The target was an antibiotic biosynthesis monooxygenase from Deinococcus.

Target sequence: MILSHGTLTFPAAPLDTARSMMRDLAAQTRTEPGCLLYQVSENLETPGGFIISEQWESMDAMQVHLNQPEVGELVEKVKGMGVNDLSITAWSAGEATKIM

Starting antibody Fv, numbered sequentially along each chain: VH: EVQLQESGPSLVKPSQTLSLTCSVTGDPSFLHNWSWIRKFPGNKLEYMGYILIDGYTYYHPSLKSRISITRDTSKNQYYLQLNSVTTEDTATYYCASSYLTVWGAGTTVTVSS VL: DIVLTQSPATLSVTPGDSVSLSCRASQSVSRYLHWYQQKSHESPRLLIKYASERVSGIPSRFSGSGSGTDFTLSINSVETEDFGMYFCQQSRSLTLTFGGGTKLEIK

The predicted pose of the binder on its target:
Amino acid sequence: MILSHGTLTFPAAPLDTARSMMRDLAAQTRTEPGCLLYQVSENLETPGGFIISEQWESMDAMQVHLNQPEVGELVEKVKGMGVNDLSITAWSAGEATKIM
Amino acid sequence: EVQLQESGPSLVKPSQTLSLTCSVTGDPSFLHNWSWIRKFPGNKLEYMGYILIDGYTYYHPSLKSRISITRDTSKNQYYLQLNSVTTEDTATYYCASSYLTVWGAGTTVTVSS
Amino acid sequence: DIVLTQSPATLSVTPGDSVSLSCRASQSVSRYLHWYQQKSHESPRLLIKYASERVSGIPSRFSGSGSGTDFTLSINSVETEDFGMYFCQQSRSLTLTFGGGTKLEIK
Repeated sequence: MILSHGTLTFPAAPLDTARSMMRDLAAQTRTEPGCLLYQVSENLETPGGFIISEQWESMDAMQVHLNQPEVGELVEKVKGMGVNDLSITAWSAGEATKIM
Repeated sequence: EVQLQESGPSLVKPSQTLSLTCSVTGDPSFLHNWSWIRKFPGNKLEYMGYILIDGYTYYHPSLKSRISITRDTSKNQYYLQLNSVTTEDTATYYCASSYLTVWGAGTTVTVSS
Repeated sequence: DIVLTQSPATLSVTPGDSVSLSCRASQSVSRYLHWYQQKSHESPRLLIKYASERVSGIPSRFSGSGSGTDFTLSINSVETEDFGMYFCQQSRSLTLTFGGGTKLEIK
């Protein structure tokens, strides 16, 4: 199982367009093969900051997602909105342990 | 705004190593994955593999024993090596963004004695 | 690997004709099927993503349909600039694969 953490910051307000785009991305990505979780949140400590939490069955499934033309179009769109800090890191995870 | 350009030899002898360079210009700040694709005579396209900015690679299973994709991020260059070539490796070679939305112009490589 | 079979291999048409190009997948690719155009001496250009979504800037005479294993690219009233190669490509799974292409040529 693959866990992923992503961050990006939209420098300009208002954030309505960014929220709509990220909500649509999450809804669409959840329908993709091997996607176990795709969740977008706003960062309480960074105005305009968004956090993306992802879980994928395999690195292959995540890479298939990253090769989708829709992802490429989104990347160019967020770049055009002034985002210059998009960062996504993935880890291979062992067995899950429920803490709460 | 990102532009890709392939370069390398147009003629390679059988059993030698084919080495190609993909040079990236423009602002690639969000384009972290780079692919190599080739087009055979007869117009068949084959996805060869990709490399991530951190060096992680994926290779087509049929090429895995002969292919190497590497990078030099300081030069914004990505490299293809294909070992032990035969005439069946004659093709036009493209580099592209991993999304396959931005492609280089392609470079034709002939493998012949 | 998912094999994409395109037919016909060649379409010879007169400008103004309407045509359909077929792409069949060896197993379901759901909606993850895309269409590219490659004109002489040019690199491939994405026309249709996700079976039916035109990329920005692509003329409305291009349309796509289908899902699963059977897909169609339609060109309503072919124009002279439309002649060239057309490829389908799947992004459902690695490795990414392309169809064998359909050549659209002037009659």

All structures and outcomes were computed, with designs compared by a score of the predicted interface, and none was confirmed by experiment.

## Design 1

VH His32→Tyr changed a CDR-H1 residue that had no steady contact with the target. The modelled interaction got stronger, and this design became the reference. The tyrosine packed against target Leu66 and hydrogen-bonded to its backbone. Its longer, hydroxyl-tipped side chain probably reached a helical surface that histidine could not.

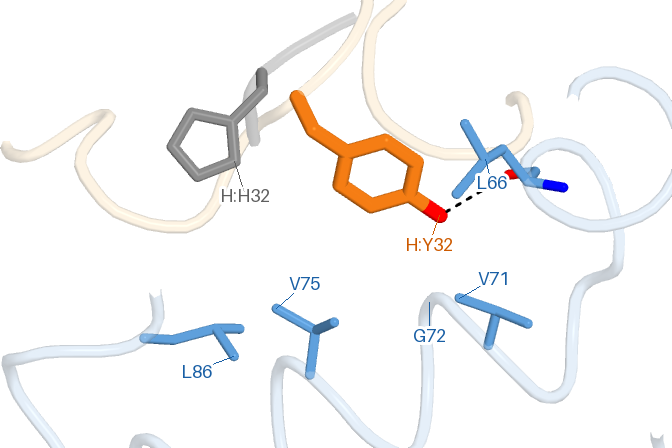
VH His32→Tyr, with the old side chain in gray, the new one in orange, and target Leu66, Val71, Gly72, Val75 and Leu86 in blue. Dashes in these pictures mark polar contacts in a single prediction; the text follows the consensus of the predictions, so the two can differ.

## Design 2

VH Tyr58→Gly/Ser98→Asn altered CDR-H2 and CDR-H3 at positions that did not consistently touch the target. The pair was favored by the calculation and carried forward. Gly58 remained out of contact, Asn98 grazed target Gly72, Val75 and Glu76, and VH Tyr32 gained packing against Val75. A closer fit along this helix may have helped, but neither change was tested alone.

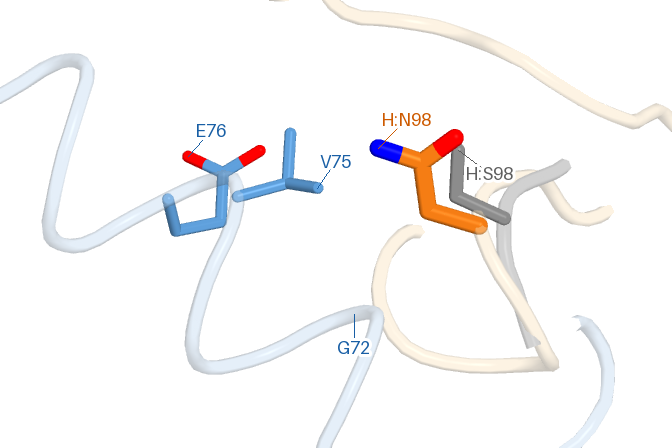
VH Ser98→Asn with target Gly72, Val75 and Glu76.

## Design 3

VL Lys49→His/Tyr50→Met/Ser91→Lys replaced three interface residues. Framework Lys49 had packed on target Pro69 and formed a salt bridge with Glu73. Tyr50, in CDR-L2, had lain against Gln68, Pro69 and Glu70, hydrogen-bonding to Gln68 and the Glu70 backbone, while Ser91, in CDR-L3, had hydrogen-bonded to Gln68.

The design was predicted to bind far worse and was dropped. No reliable pose emerged. Losing a charge pair and an aromatic ring, or crowding Gln68 with a long lysine, could each have contributed.

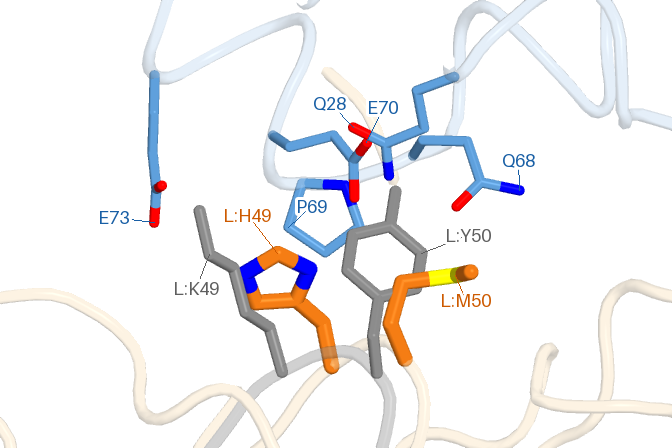
VL Lys49→His/Tyr50→Met with target Gln28, Gln68, Pro69, Glu70 and Glu73.

## Design 4

VH Thr101→Asp changed a CDR-H3 residue that had only brushed target Gly72, Glu73 and Glu76. This design came out ahead in the prediction and became the reference.

The aspartate lay near the like-charged Glu76, so its own contacts did not explain the gain. Elsewhere, VH Asn33 gained a hydrogen bond to target Gln63, VH Leu52 packed on Leu66, and VH Phe30 moved from Val75, Val83 and Asn84 toward Glu76. The benefit may have come indirectly from this resettling.

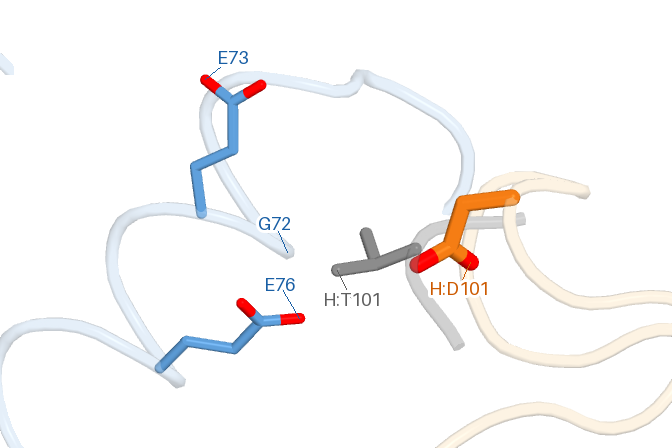
VH Thr101→Asp with target Gly72, Glu73 and Glu76.

## Design 5

In VH Asn33→Gln/Ile53→Pro/Asp54→Pro, the CDR-H1 asparagine had hydrogen-bonded to target Gln63, whereas the two CDR-H2 residues had made no lasting contact. The result was superior by the score, and all three changes entered the reference.

Gln33 hydrogen-bonded to both Gln63 and Asn67, and VH Tyr50 gained a bond to Gln63. VH Tyr99 lost its packing on Asn67, and VL Tyr50 its bond to Gln68. The longer amide plausibly bridged neighboring helical turns, and the prolines, which stayed clear of the target, may have stiffened their loop. These contributions could not be separated.

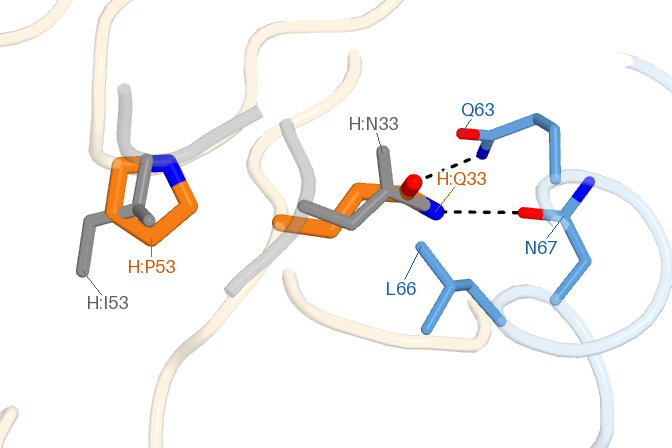
VH Asn33→Gln/Ile53→Pro with target Gln63, Leu66 and Asn67.

## Design 6

VH Tyr50→Asp replaced a CDR-H2 residue that both packed against and hydrogen-bonded to target Gln63. The modelled interaction became much weaker, and the reference was kept.

Asp50 hydrogen-bonded to Gln63 and Asn67, but VH Gln33 lost its bond to Gln63 and VH Tyr32 its bond to the Leu66 backbone. A short, charged group apparently could not stand in for the ring, and it may have competed with Gln33.

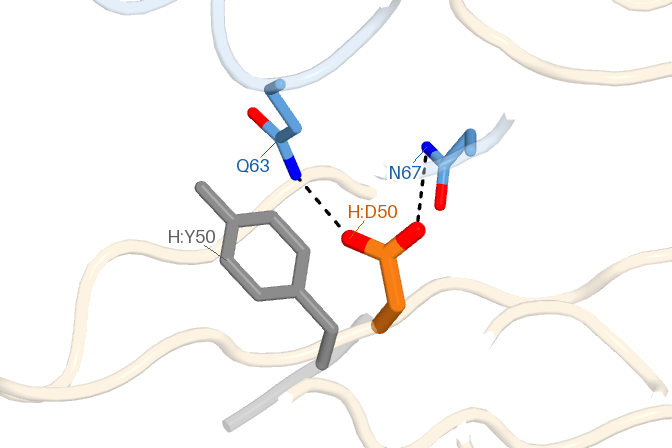
VH Tyr50→Asp with target Gln63 and Asn67.

## Design 7

VH Leu31→Thr altered a CDR-H1 position without a stable target contact. The prediction was essentially unchanged, and the change was not kept. Threonine also stayed off the target, which probably explained the tolerance. VH Phe30 traded target Glu76 for Val83, and VH Asp101 no longer lay close to Glu76, with no evident net effect.

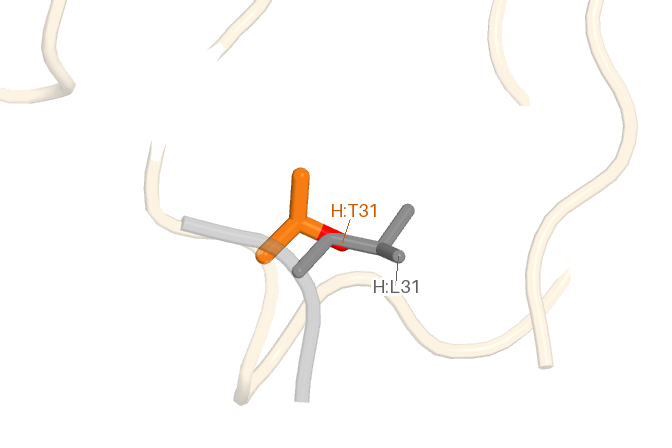
VH Leu31→Thr, with no target residue near enough to be drawn.

## Design 8

VH Gln33→Phe removed the amide that hydrogen-bonded to target Gln63 and Asn67. The calculation strongly disfavored this design, and it was discarded. The complex could not be modelled with confidence. Asparagine and glutamine had both made hydrogen bonds here, so a bulky ring unable to do so was probably a poor match for this polar site.

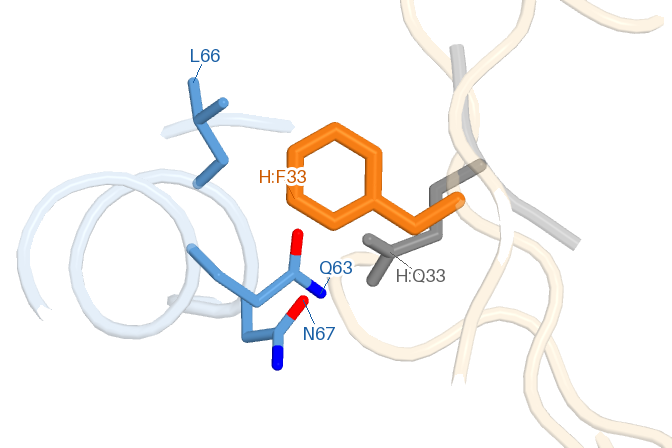
VH Gln33→Phe with target Gln63, Leu66 and Asn67.

## Design 9

VH Leu52→Arg/Tyr99→Arg was combined with VL Leu94→Met. Leu52 had packed on target Leu66, Tyr99 of CDR-H3 on Gln68, Pro69 and Gly72, and Leu94 of CDR-L3 on Asp60, Gln63 and Val64. The design fell far behind in the prediction and was rejected.

The pose shifted. Arg52 hydrogen-bonded to Gln63 and Asn67 while still touching Leu66, Arg99 packed on Glu73 and formed a salt bridge with Glu76, and Met94 kept the leucine's partners. However, VH Gln33 lost its bonds to Gln63 and Asn67, and VH Tyr32 its bond to the Gly72 backbone. The arginines may have gained their contacts by displacing better ones, although no change was isolated.

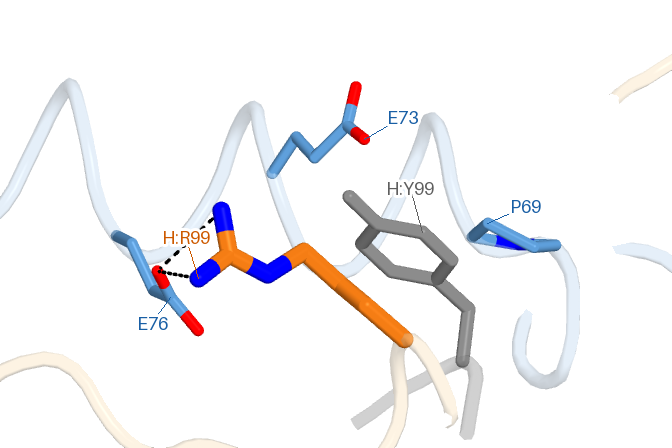
VH Tyr99→Arg with target Pro69, Glu73 and Glu76, the old binder laid onto the new pose.

## Design 10

VH Asp27→Glu/Tyr32→Asn was paired with VL Arg92→Leu. Asp27, in CDR-H1, had no regular partner, and Arg92, in CDR-L3, had rested on target Pro33. Tyr32 had packed on Leu66, Val71, Gly72 and Val75 and hydrogen-bonded to the backbones of Leu66 and Gly72. The design was markedly inferior by the score, so the reference stood.

Glu27 formed a salt bridge with target Lys79 and Leu92 still touched Pro33, but Asn32 made no steady contact. The likeliest cost, though not tested separately, was vacating the largely nonpolar patch that tyrosine had filled.

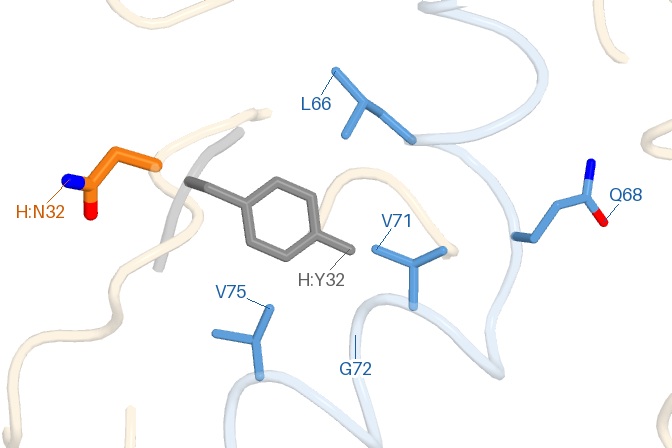
VH Tyr32→Asn with target Leu66, Gln68, Val71, Gly72 and Val75.

## Design 11

VL Tyr50→Trp enlarged a ring that lay against target Pro69 and Glu70 and hydrogen-bonded to the Glu70 backbone. This design was predicted to bind worse and was not adopted. Tryptophan kept the packing and hydrogen-bonded to Glu70, but the backbone bond was gone, as was the salt bridge between VL Arg31 and Glu70. The indole may have engaged the glutamate at the expense of that charge pair.

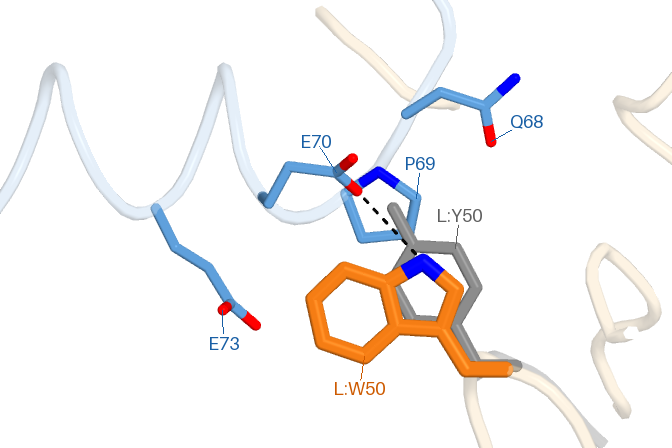
VL Tyr50→Trp with target Gln68, Pro69, Glu70 and Glu73.

## Design 12

VH Tyr32→Phe accompanied VL Tyr32→Asn/Ser91→Ala. The VH tyrosine had occupied the patch around target Leu66 and Gly72, bonding to their backbones. The VL tyrosine, in CDR-L1, had packed on Pro33 and Gln68, and Ser91 had hydrogen-bonded to Gln68. The modelled interaction weakened sharply, and the changes were abandoned.

No dependable pose was obtained. Each change removed a hydroxyl, and the VL pair probably left Gln68 poorly supported, but the loss could not be assigned to any one of them.

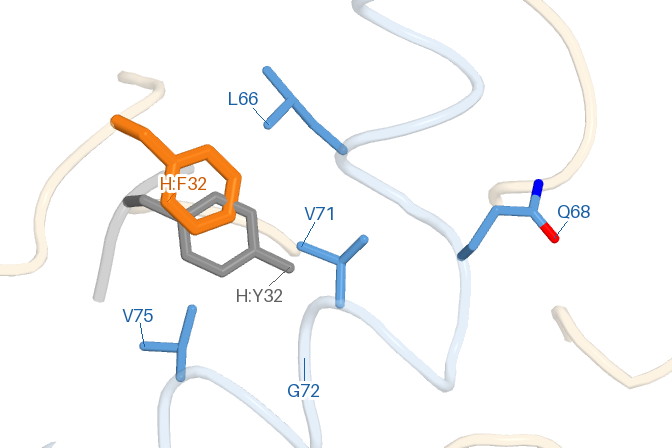
VH Tyr32→Phe with target Leu66, Gln68, Val71, Gly72 and Val75.

## Design 13

VH Pro28→Thr replaced a CDR-H1 residue that lay off the interface. The design was level with the reference by the score and was not retained. Threonine likewise found no partner, suggesting that the interface did not depend on proline's rigidity here.

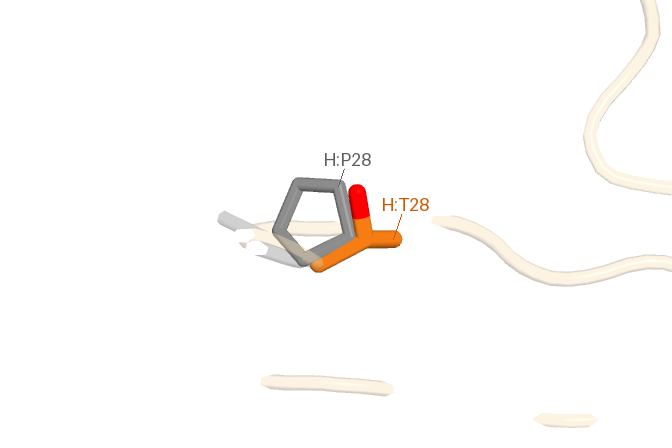
VH Pro28→Thr, with no target residue within drawing range.

## Design 14

VH Leu31→Thr/Tyr99→Pro combined a change at a noncontacting position with removal of the ring lying on target Gln68, Pro69 and Gly72. Predicted binding was about the same, and the reference stayed.

Thr31 remained out of contact, and Pro99 packed on target Asn67. VL Arg31 gained a hydrogen bond to Gln28 and VL Tyr32 packed on Glu32, perhaps offsetting the lost bonds of VH Tyr32 to Leu66 and VH Tyr50 to Gln63. Tyr99 thus appeared replaceable, so losing its ring was unlikely by itself to explain design 9.

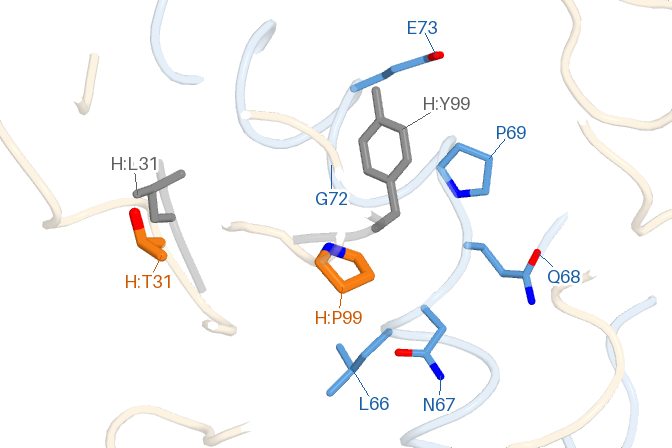
VH Leu31→Thr/Tyr99→Pro with target Leu66, Asn67, Gln68, Pro69, Gly72 and Glu73.

## Design 15

VH Tyr50→Ile put a branched aliphatic group in place of the ring that packed on and hydrogen-bonded to target Gln63. The design was heavily disfavored by the calculation and was set aside. Its pose was uncertain. Since aspartate had also fared poorly, neither polarity nor hydrophobicity alone seemed sufficient, and the site probably needed tyrosine's reach and flat surface.

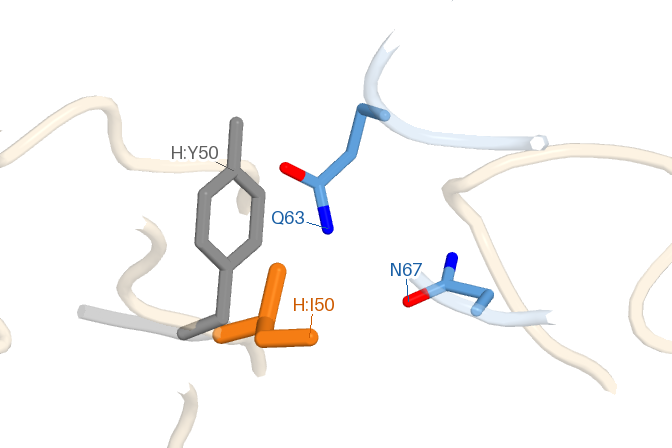
VH Tyr50→Ile with target Gln63 and Asn67, the variant laid onto the earlier design's pose.

## Final design and target preferences

Design 5 was the best overall, with a confidently modelled interface and far better predicted binding than the start. It carried VH His32→Tyr/Asn33→Gln/Ile53→Pro/Asp54→Pro/Tyr58→Gly/Ser98→Asn/Thr101→Asp and an unchanged VL.

Final sequence: VH: EVQLQESGPSLVKPSQTLSLTCSVTGDPSFLYQWSWIRKFPGNKLEYMGYILPPGYTGYHPSLKSRISITRDTSKNQYYLQLNSVTTEDTATYYCASNYLDVWGAGTTVTVSS VL: DIVLTQSPATLSVTPGDSVSLSCRASQSVSRYLHWYQQKSHESPRLLIKYASERVSGIPSRFSGSGSGTDFTLSINSVETEDFGMYFCQQSRSLTLTFGGGTKLEIK

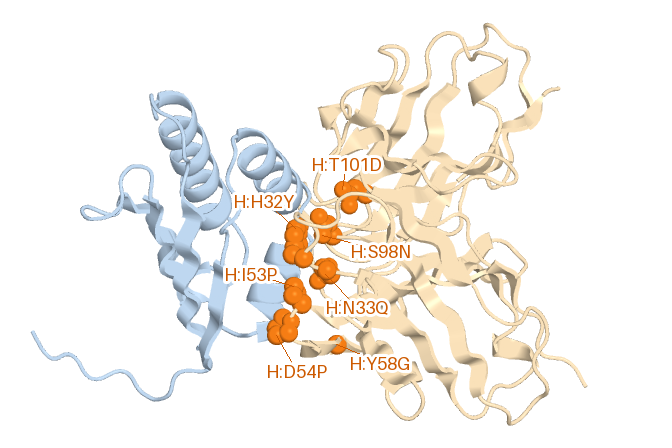
The whole final complex, with the target in pale blue, the binder in pale orange and side chains differing from the start as orange spheres.

The predictions favored a binder that covered the mostly helical stretch from target Gln63 to Glu76. On VH, they favored tyrosine at 32 for the nonpolar surface and backbone around Leu66 and Gly72, an amide at 33 for Gln63 and Asn67, and tyrosine at 50 against Gln63. Asp101 was also favored, although probably for an indirect reason.

On VL, tyrosine was preferred to tryptophan at 50, against target Pro69 and Glu70. The best design also kept Arg31 and Lys49 opposite Glu70 and Glu73, and Tyr32 and Ser91 around Gln68, although none of these was changed alone.

VH positions 28, 31 and 99 tolerated the threonine or proline placed there. The calculations argued against a bulky nonpolar group at VH 33, smaller residues in place of the tyrosines at VH 50 and probably VH 32, and new salt bridges or hydrogen bonds gained at the expense of the central contacts.